Editing a nanobody against a DUF2789 protein

A glutamate stands out from a helix of the target, with aspartates nearby on one side and two isoleucines on the other. This part acidic, part greasy site belongs to a DUF2789 domain-containing protein from Oceanospirillaceae. Every structure and outcome described here is a prediction, and none rests on measured binding.

Target sequence: MLYYDTEMQQLFKQLGLNDDPDSIDDFIEQNKIYTHELHIADAPCWSKSQSDFLRESIYYDSKWSDSIDELDIILRN

Starting nanobody: QVQLVESGGGLVQAGGSLRLSCAASGFTVSKKAMAWYRQAPGKEREWVAAILRGGGSTKYADSVKGRFTISRDNAKNTVYLQMNSLKPEDTAVYYCYVKAGRQYWGQGTQVTVSA

The predicted pose of the binder on its target:
């Protein structure tokens, strides 16, 4: 696994984003979160539907929670 | 209950090496992305390195690339930061971090690099 596992790629597909490794890398580089206290769902890169999905998935501890927690870490690099 | 305990900090001369350890409990280190942060006096906490779950892809801040290596030992449930070619600007308290629903931080370990 060079960059991202299957679960992360499925999260990107669920968000309506290109899920190939290069596209995931580009998304992360273009959308870094520099504000430490900003909730991931409140980042400016999301549409309203994407933000709502992330917020609900975290709130209900869905199957997506682990992948969203990982995305949270890598967006703040 | 999630706990993170850092160790391995200390005083070292510029050019030297240290290995920091983060002993984790309450979760399995291979199943979560984990990170190291550092905070120098009067500065905001900054990201240093991350290791992704599973196969363990790693990412580094530009300021430490090629000098620091993040790794883990699943048998010991521990994450490491190998710090080589240390510089005075690496002086900081180093914190281990995991996002597992909530944010969890260790207590920090002081690293001091003298000229």
């Amino acid at each position: 696994m060079l960059y991202y596992d299957t679960e992360m790629q499925q999260l990107f597909k669920q968000l309506g984003l290109n899920d190939d490794p290069d596209s995931i890398d580009d998304f992360i580089e273009q959308n870094k979160i520099y504000t430490h206290e900003l909730h991931i769902a409140d980042a400016p890169c999301w549409s309203k539907s994407q933000s709502d999905f992330l917020r609900e998935s975290i709130y209900y501890d869905s199957k997506w929670s682990d992948s969203i927690d990982e995305l949270d870490i890598i967006l703040r690099n | 209950q999630v706990q993170l305990v850092e160790s391995g900090g200390g005083l070292v001369q510029a050019g030297g090496s240290l290995r920091l350890s983060c002993a984790a409990s309450g979760f399995t280190v291979s199943k979560k992305a984990m990170a190291w942060y550092r905070q120098a006096p009067g500065k905001e906490r900054e990201w240093v390195a991350a290791i992704l779950r599973g196969g363990g892809s790693t990412k580094y801040a530009d300021s430490v690339k090629g000098r620091f290596t993040i790794s883990r030992d699943n048998a010991k449930n521990t994450v490491y930061l190998q710090m080589n070619s240390l510089k005075p600007e690496d002086t900081a308290v180093y914190y281990c971090y995991v996002k597992a629903g909530r944010q969890y931080w260790g207590q920090g370990t002081q690293v001091t690099v003298s000229a």

Residues are numbered consecutively along each chain, without an antibody numbering scheme. The glutamate is the target's Glu70, and the nanobody's Ala33, Leu52 and Arg53 all touch it. Each candidate is built from the working design, the best so far, and compared with it.

The first candidate combines L52V in CDR2 with G101L in CDR3 and is predicted to bind far worse. Leu52 rests against the target's Tyr4, Glu70 and Ile74, while the backbone of Gly101 hydrogen-bonds to the target's Asp69. The candidate yields no reliable model of the complex, so either the shorter valine or the bulk added at 101 could be responsible.

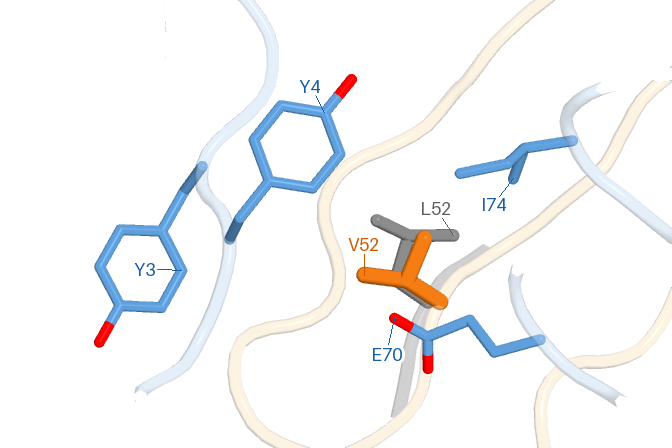
L52V beside the target's Tyr4, Glu70 and Ile74, with the old side chain gray, the new one orange and target residues blue. These views use one predicted model apiece and draw its polar contacts as dashes; some don't hold up in repeat predictions, and the text doesn't count them.

L52F, on its own, is also predicted to bind far worse. Phenylalanine keeps contact with the target's Glu70 and Ile74 but exchanges Tyr4 for Leu2. The rigid ring may suit this space less well than a branched leucine, though the contacts hardly explain so large a drop.

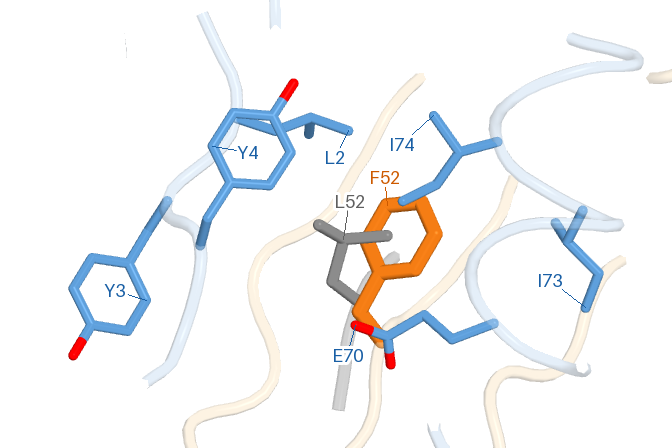
L52F among the target's Leu2, Tyr4, Glu70 and Ile74.

With Y97N in CDR3, predicted binding is worse. Tyrosine lies against the target's Ile73, which the small, polar asparagine only grazes, and the nanobody's Lys99 loses its salt bridge to the target's Asp69. The isoleucine probably benefits from a broad ring covering it.

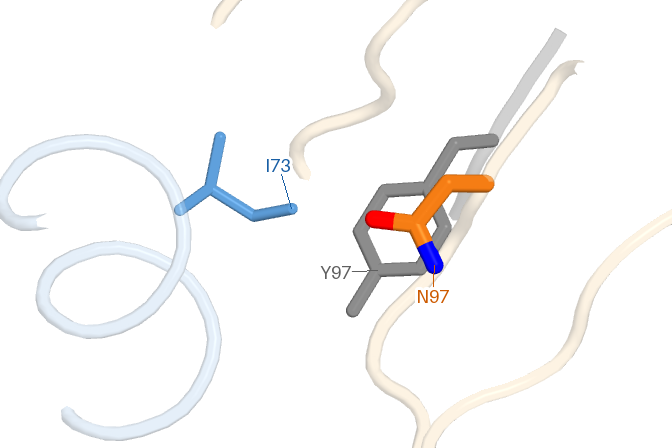
Y97N next to the target's Ile73.

A33M in CDR1, together with Q103E in CDR3, is predicted to bind worse. Methionine touches the target's Glu70 and Ile73 just as alanine does, so its extra length adds no partner, and the nanobody's Lys99 slips off Ile73. At 103, a faint contact with the target's His36 disappears. Crowding at 33 is a plausible cause, but the edits are not separated.

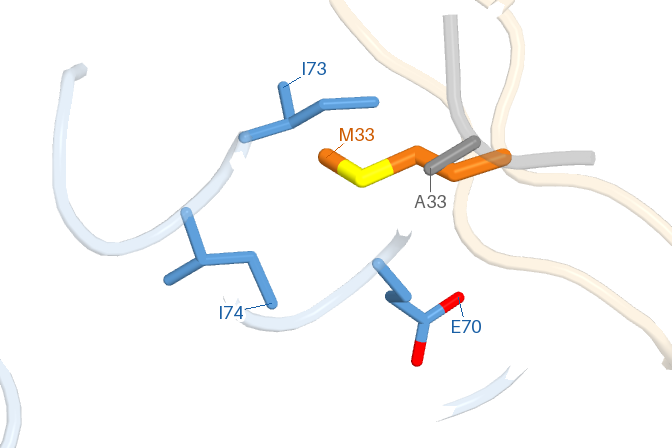
A33M facing the target's Glu70, Ile73 and Ile74.

The next candidate pairs R53K in CDR2 with K99R in CDR3, and it is predicted to bind better. Arg53 forms salt bridges with the target's Asp5 and Glu70. Lysine bridges Asp5 and Glu7 instead, adds packing against Asp5 and Asp66, and keeps the hydrogen bonds to Ser67 and Glu70. Its slimmer tip may fit better among these acids. Arg99 retains the bridge to the target's Asp72 but gives up the one to Asp69, which the nanobody's Lys32 now takes. The credit cannot be divided, and both edits enter the working design.

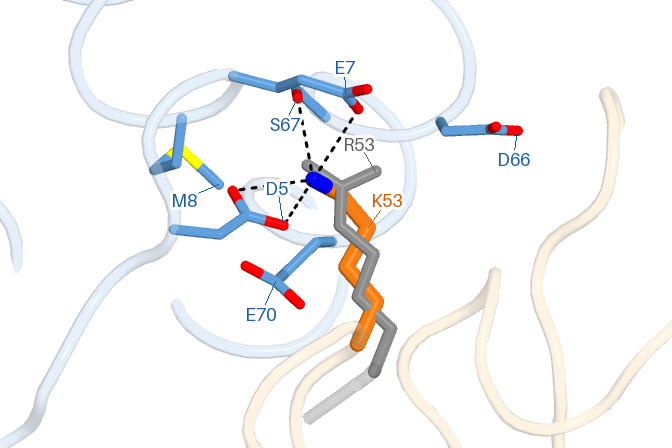
R53K surrounded by the target's Asp5, Glu7, Asp66, Ser67 and Glu70.

K53R with A100S in CDR3 gives a candidate predicted to bind worse. Arginine resumes its earlier contacts and abandons the target's Glu7, while the nanobody's Lys32 loses its bridge to Asp69 and its packing on Asp66. Serine, like alanine, only brushes the target's Asp69, so the reversal at 53 is the likelier cause.

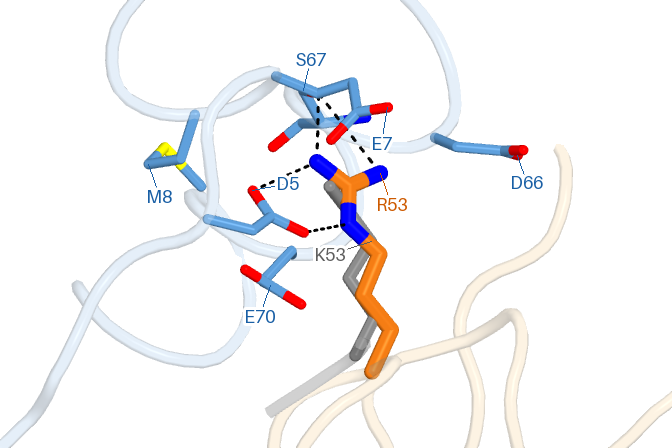
K53R near the target's Asp5, Glu7, Ser67 and Glu70.

Making both K32R in CDR1 and K59R in CDR2 worsens predicted binding. Arg32 keeps the bridges to the target's Asp66 and Asp69 but no longer packs on Asp66. Arg59 gains the target's Ile74 and a bridge to Glu29, yet stays near the like charge of the target's own Lys32. The nanobody's Lys53 also loses its packing on Asp5. An extra salt bridge evidently does not guarantee a gain.

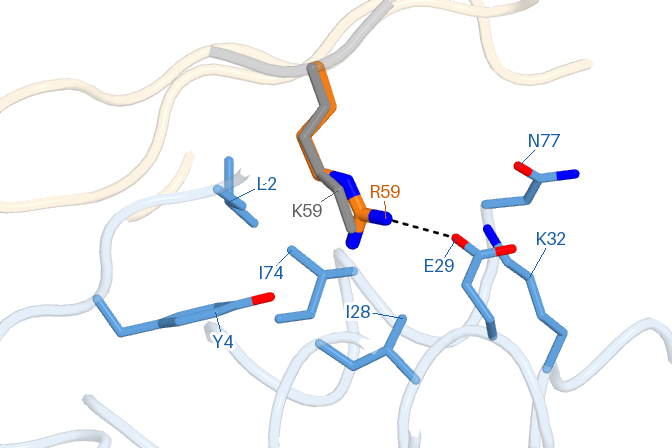
K59R with the target's Leu2, Glu29, Lys32 and Ile74.

K59H alone is predicted to bind worse. Histidine still touches the target's Leu2 and removes the close pairing of positive charges with the target's Lys32, but the nanobody's Lys53 again loses packing on Asp5. Relieving that apparent repulsion does not help, and the contacts leave the reason unclear.

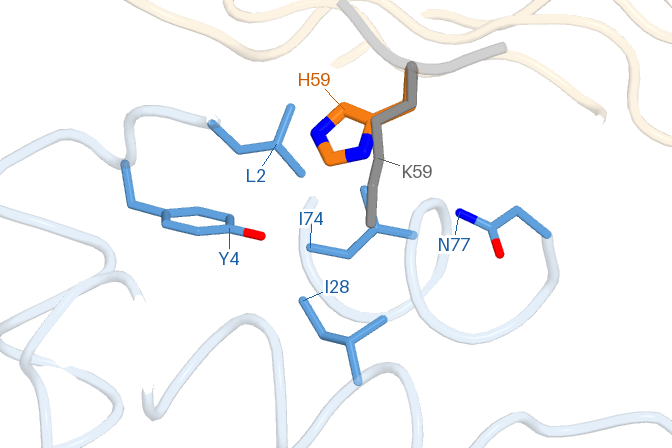
K59H close to the target's Leu2, Tyr4 and Ile74.

For A33P, the prediction is far worse binding. Alanine sits directly against the target's Glu70, and with proline no dependable pose emerges. Proline adds a ring and removes a backbone hydrogen-bond donor, which may distort this closely fitted spot.

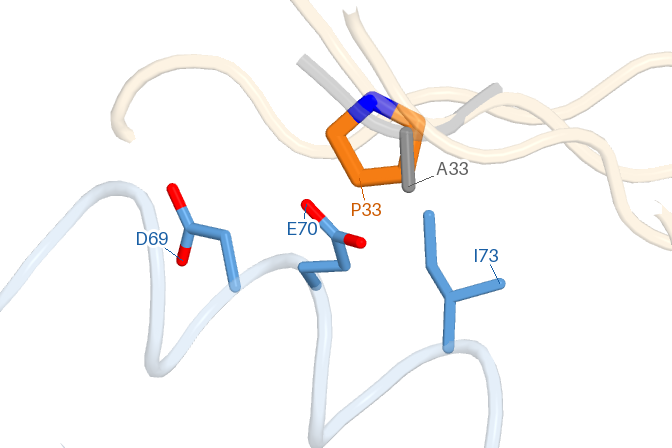
A33P opposite the target's Asp69, Glu70 and Ile73.

K53R, this time accompanied by A100L, is predicted to bind worse. Leucine makes no more than alanine's glancing contact with the target's Asp69. Arg53 once more misses the target's Glu7, and the nanobody's Lys32 loses the same contacts as before. The repeated pattern suggests that lysine suits 53 better, although the change is never made alone.

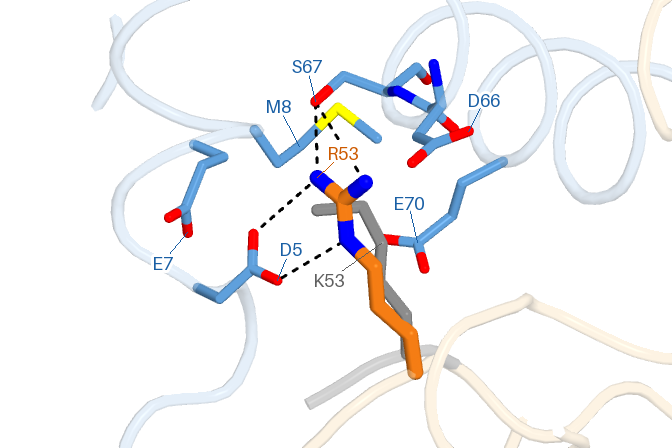
K53R amid the target's Asp5, Glu7, Asp66 and Glu70.

The A33W candidate is predicted to bind far worse, and it cannot be placed on the target with confidence. Where a methyl group already reaches the target's Glu70, there is probably no room for an indole ring.

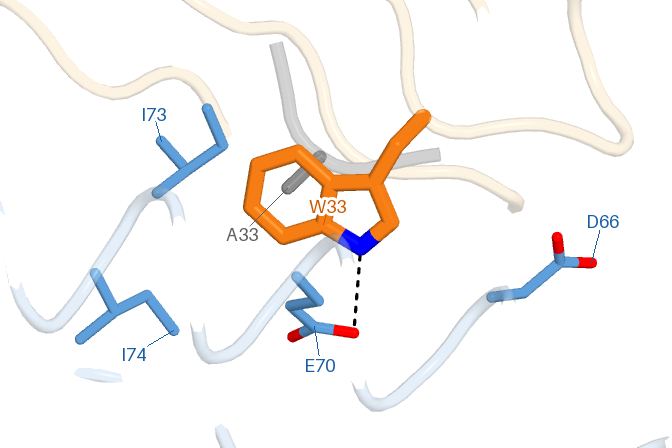
A33W alongside the target's Asp66, Glu70, Ile73 and Ile74.

Two CDR2 edits, L52E and S57G, together make predicted binding far worse. In the working design, Leu52 contacts the target's Leu2, Tyr4 and Glu70, while Ser57 touches Leu2 and hydrogen-bonds to the backbone of Tyr3. No trustworthy complex results. Glutamate would put a negative charge beside Glu70 and glycine would remove a hydroxyl, and either could matter.

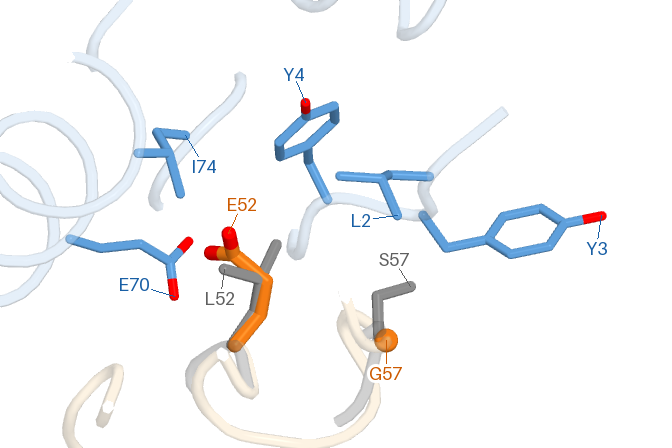
L52E and S57G, laid onto the earlier design's pose, with the target's Leu2, Tyr3, Tyr4 and Glu70.

K32R combined with R99W is likewise predicted to bind far worse, with no convincing pose. The original side chains bridge the target's Asp66, Asp69 and Asp72 between them. Arg32 allowed a pose earlier, so suspicion falls on tryptophan, which replaces a charge facing Asp72 with neutral bulk.

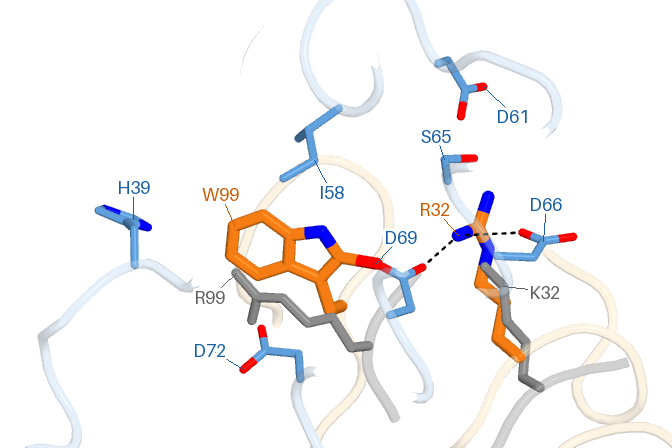
R99W and K32R near the target's Asp66, Asp69 and Asp72.

A single edit, K53N, leaves the nanobody predicted to bind far worse. Asparagine touches and hydrogen-bonds to the target's Glu70, but the bridges to Asp5 and Glu7 and the contacts with Asp66 and Ser67 all vanish. This acidic cluster appears to need both length and positive charge.

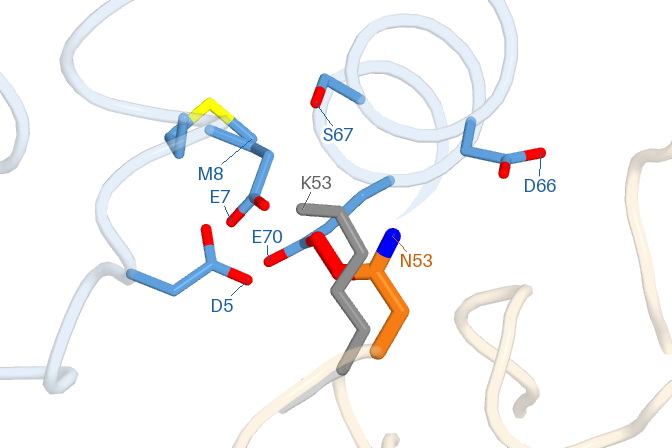
K53N with the target's Asp5, Glu7, Ser67 and Glu70.

G54N in CDR2 and Q103E form a candidate that is predicted to bind better. Glycine scarcely reaches the target's Asp5, whereas asparagine packs against it and makes a hydrogen bond, a natural role for an amide beside a carboxylate. The nanobody's Ser57 also gains a backbone-to-backbone bond with the target's Tyr3. Neither residue at 103 holds a lasting contact, so Asn54 is the likelier contributor. Both edits are carried forward.

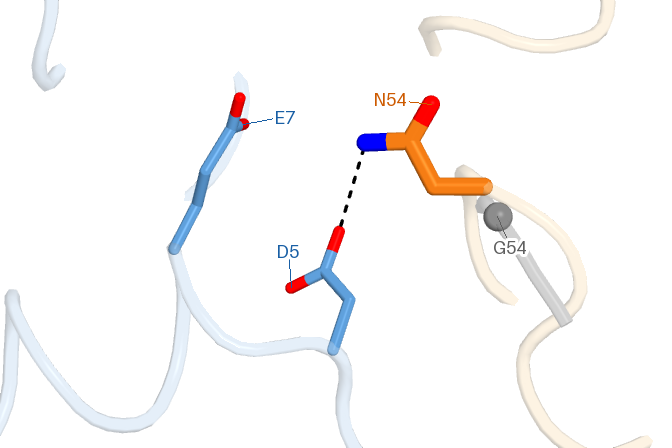
G54N beside the target's Asp5 and Glu7.

When K32Y joins R99K, the candidate is predicted to bind worse. Tyrosine still rests on the target's Asp66 but cannot form lysine's bridges to Asp66 and Asp69. Lys99 keeps the bridge to the target's Asp72 and adds contact with Ile73. The lost charge at 32 seems the main cost, though the nanobody's Lys59 also loses a bridge to the target's Glu29.

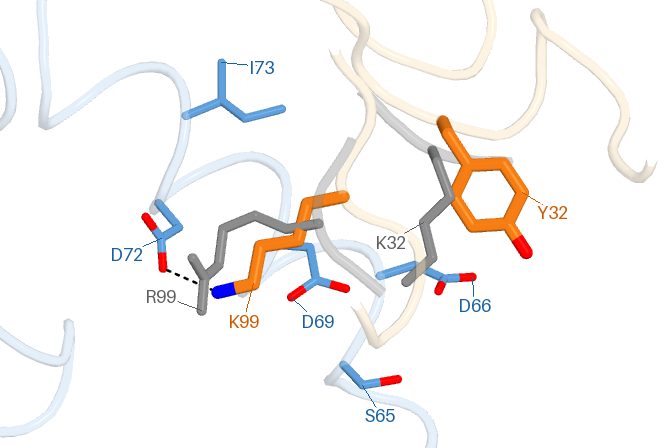
R99K and K32Y by the target's Asp66, Asp69, Asp72 and Ile73.

A50F, at the start of CDR2, is predicted to bind better. Alanine hardly meets the target's Ile73 and Asn77, while phenylalanine packs against both and against Leu2 and Ile74, apparently filling a largely hydrophobic gap. The nanobody's Tyr37 and Lys59 gain hydrogen bonds to the target's Asn77, although Lys59 lets go of Leu2 and Glu29. The working design takes up this edit.

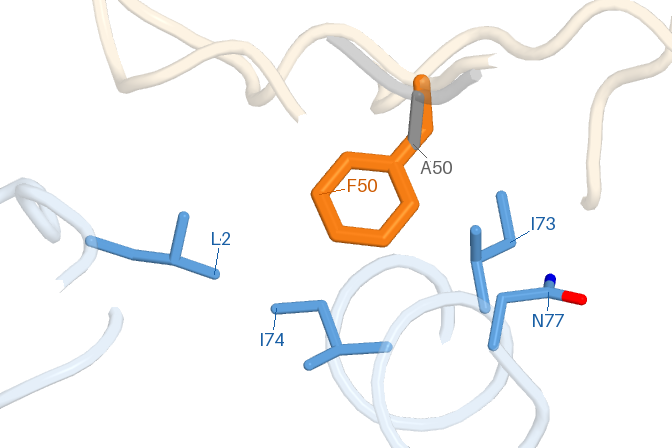
A50F among the target's Leu2, Ile73, Ile74 and Asn77.

A33H plus A100K is predicted to bind far worse and gives no credible pose. The alanines being replaced touch the target's Glu70 and, faintly, Asp69, respectively. Histidine fits the pattern of larger residues faring poorly at 33, but the lysine may share the blame.

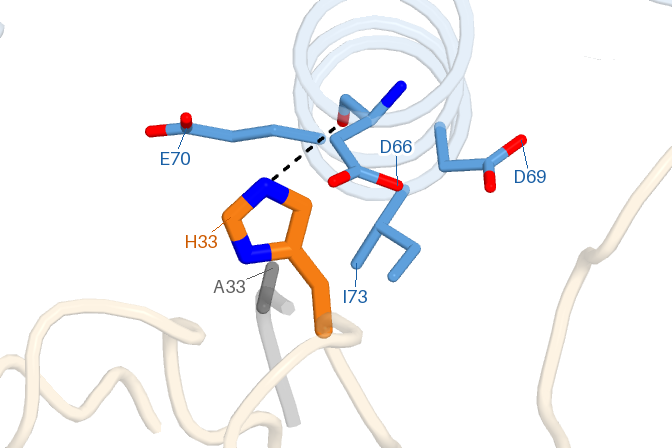
A33H facing the target's Asp66, Asp69, Glu70 and Ile73.

The best design overall carries A50F, R53K, G54N, K99R and Q103E. It is predicted to bind far better than the starting nanobody, and its interface is modelled with confidence.

Final nanobody: QVQLVESGGGLVQAGGSLRLSCAASGFTVSKKAMAWYRQAPGKEREWVAFILKNGGSTKYADSVKGRFTISRDNAKNTVYLQMNSLKPEDTAVYYCYVRAGREYWGQGTQVTVSA

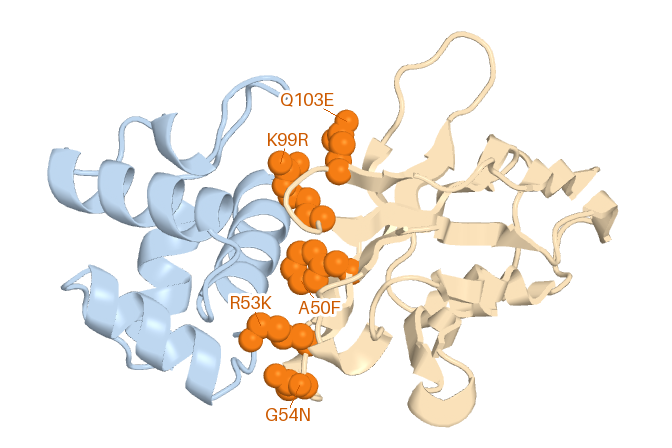
The final complex, with the target pale blue, the nanobody pale orange and side chains that differ from the start as orange spheres.

The predictions favor a binder that meets this target's acids with well-placed positive charges: lysine at 53 for Asp5 and Glu7, lysine at 32 for Asp66 and Asp69, and a basic residue at 99 for Asp72. Asn54 and Ser57 add hydrogen bonds to the target's N-terminal loop. The hydrophobic patch of Leu2, Tyr4, Ile73 and Ile74 is best covered by the nanobody's Phe50, Leu52 and Tyr97, with Tyr37, Trp47 and Lys59 holding the target's terminal Asn77. The predictions argue against enlarging the nanobody's Ala33, replacing Leu52 or Lys59, shrinking Tyr97, or removing the charges at 32, 53 and 99. Added bulk is favored where a gap remains, as at 50, and disfavored where the nanobody already presses against the target's Glu70.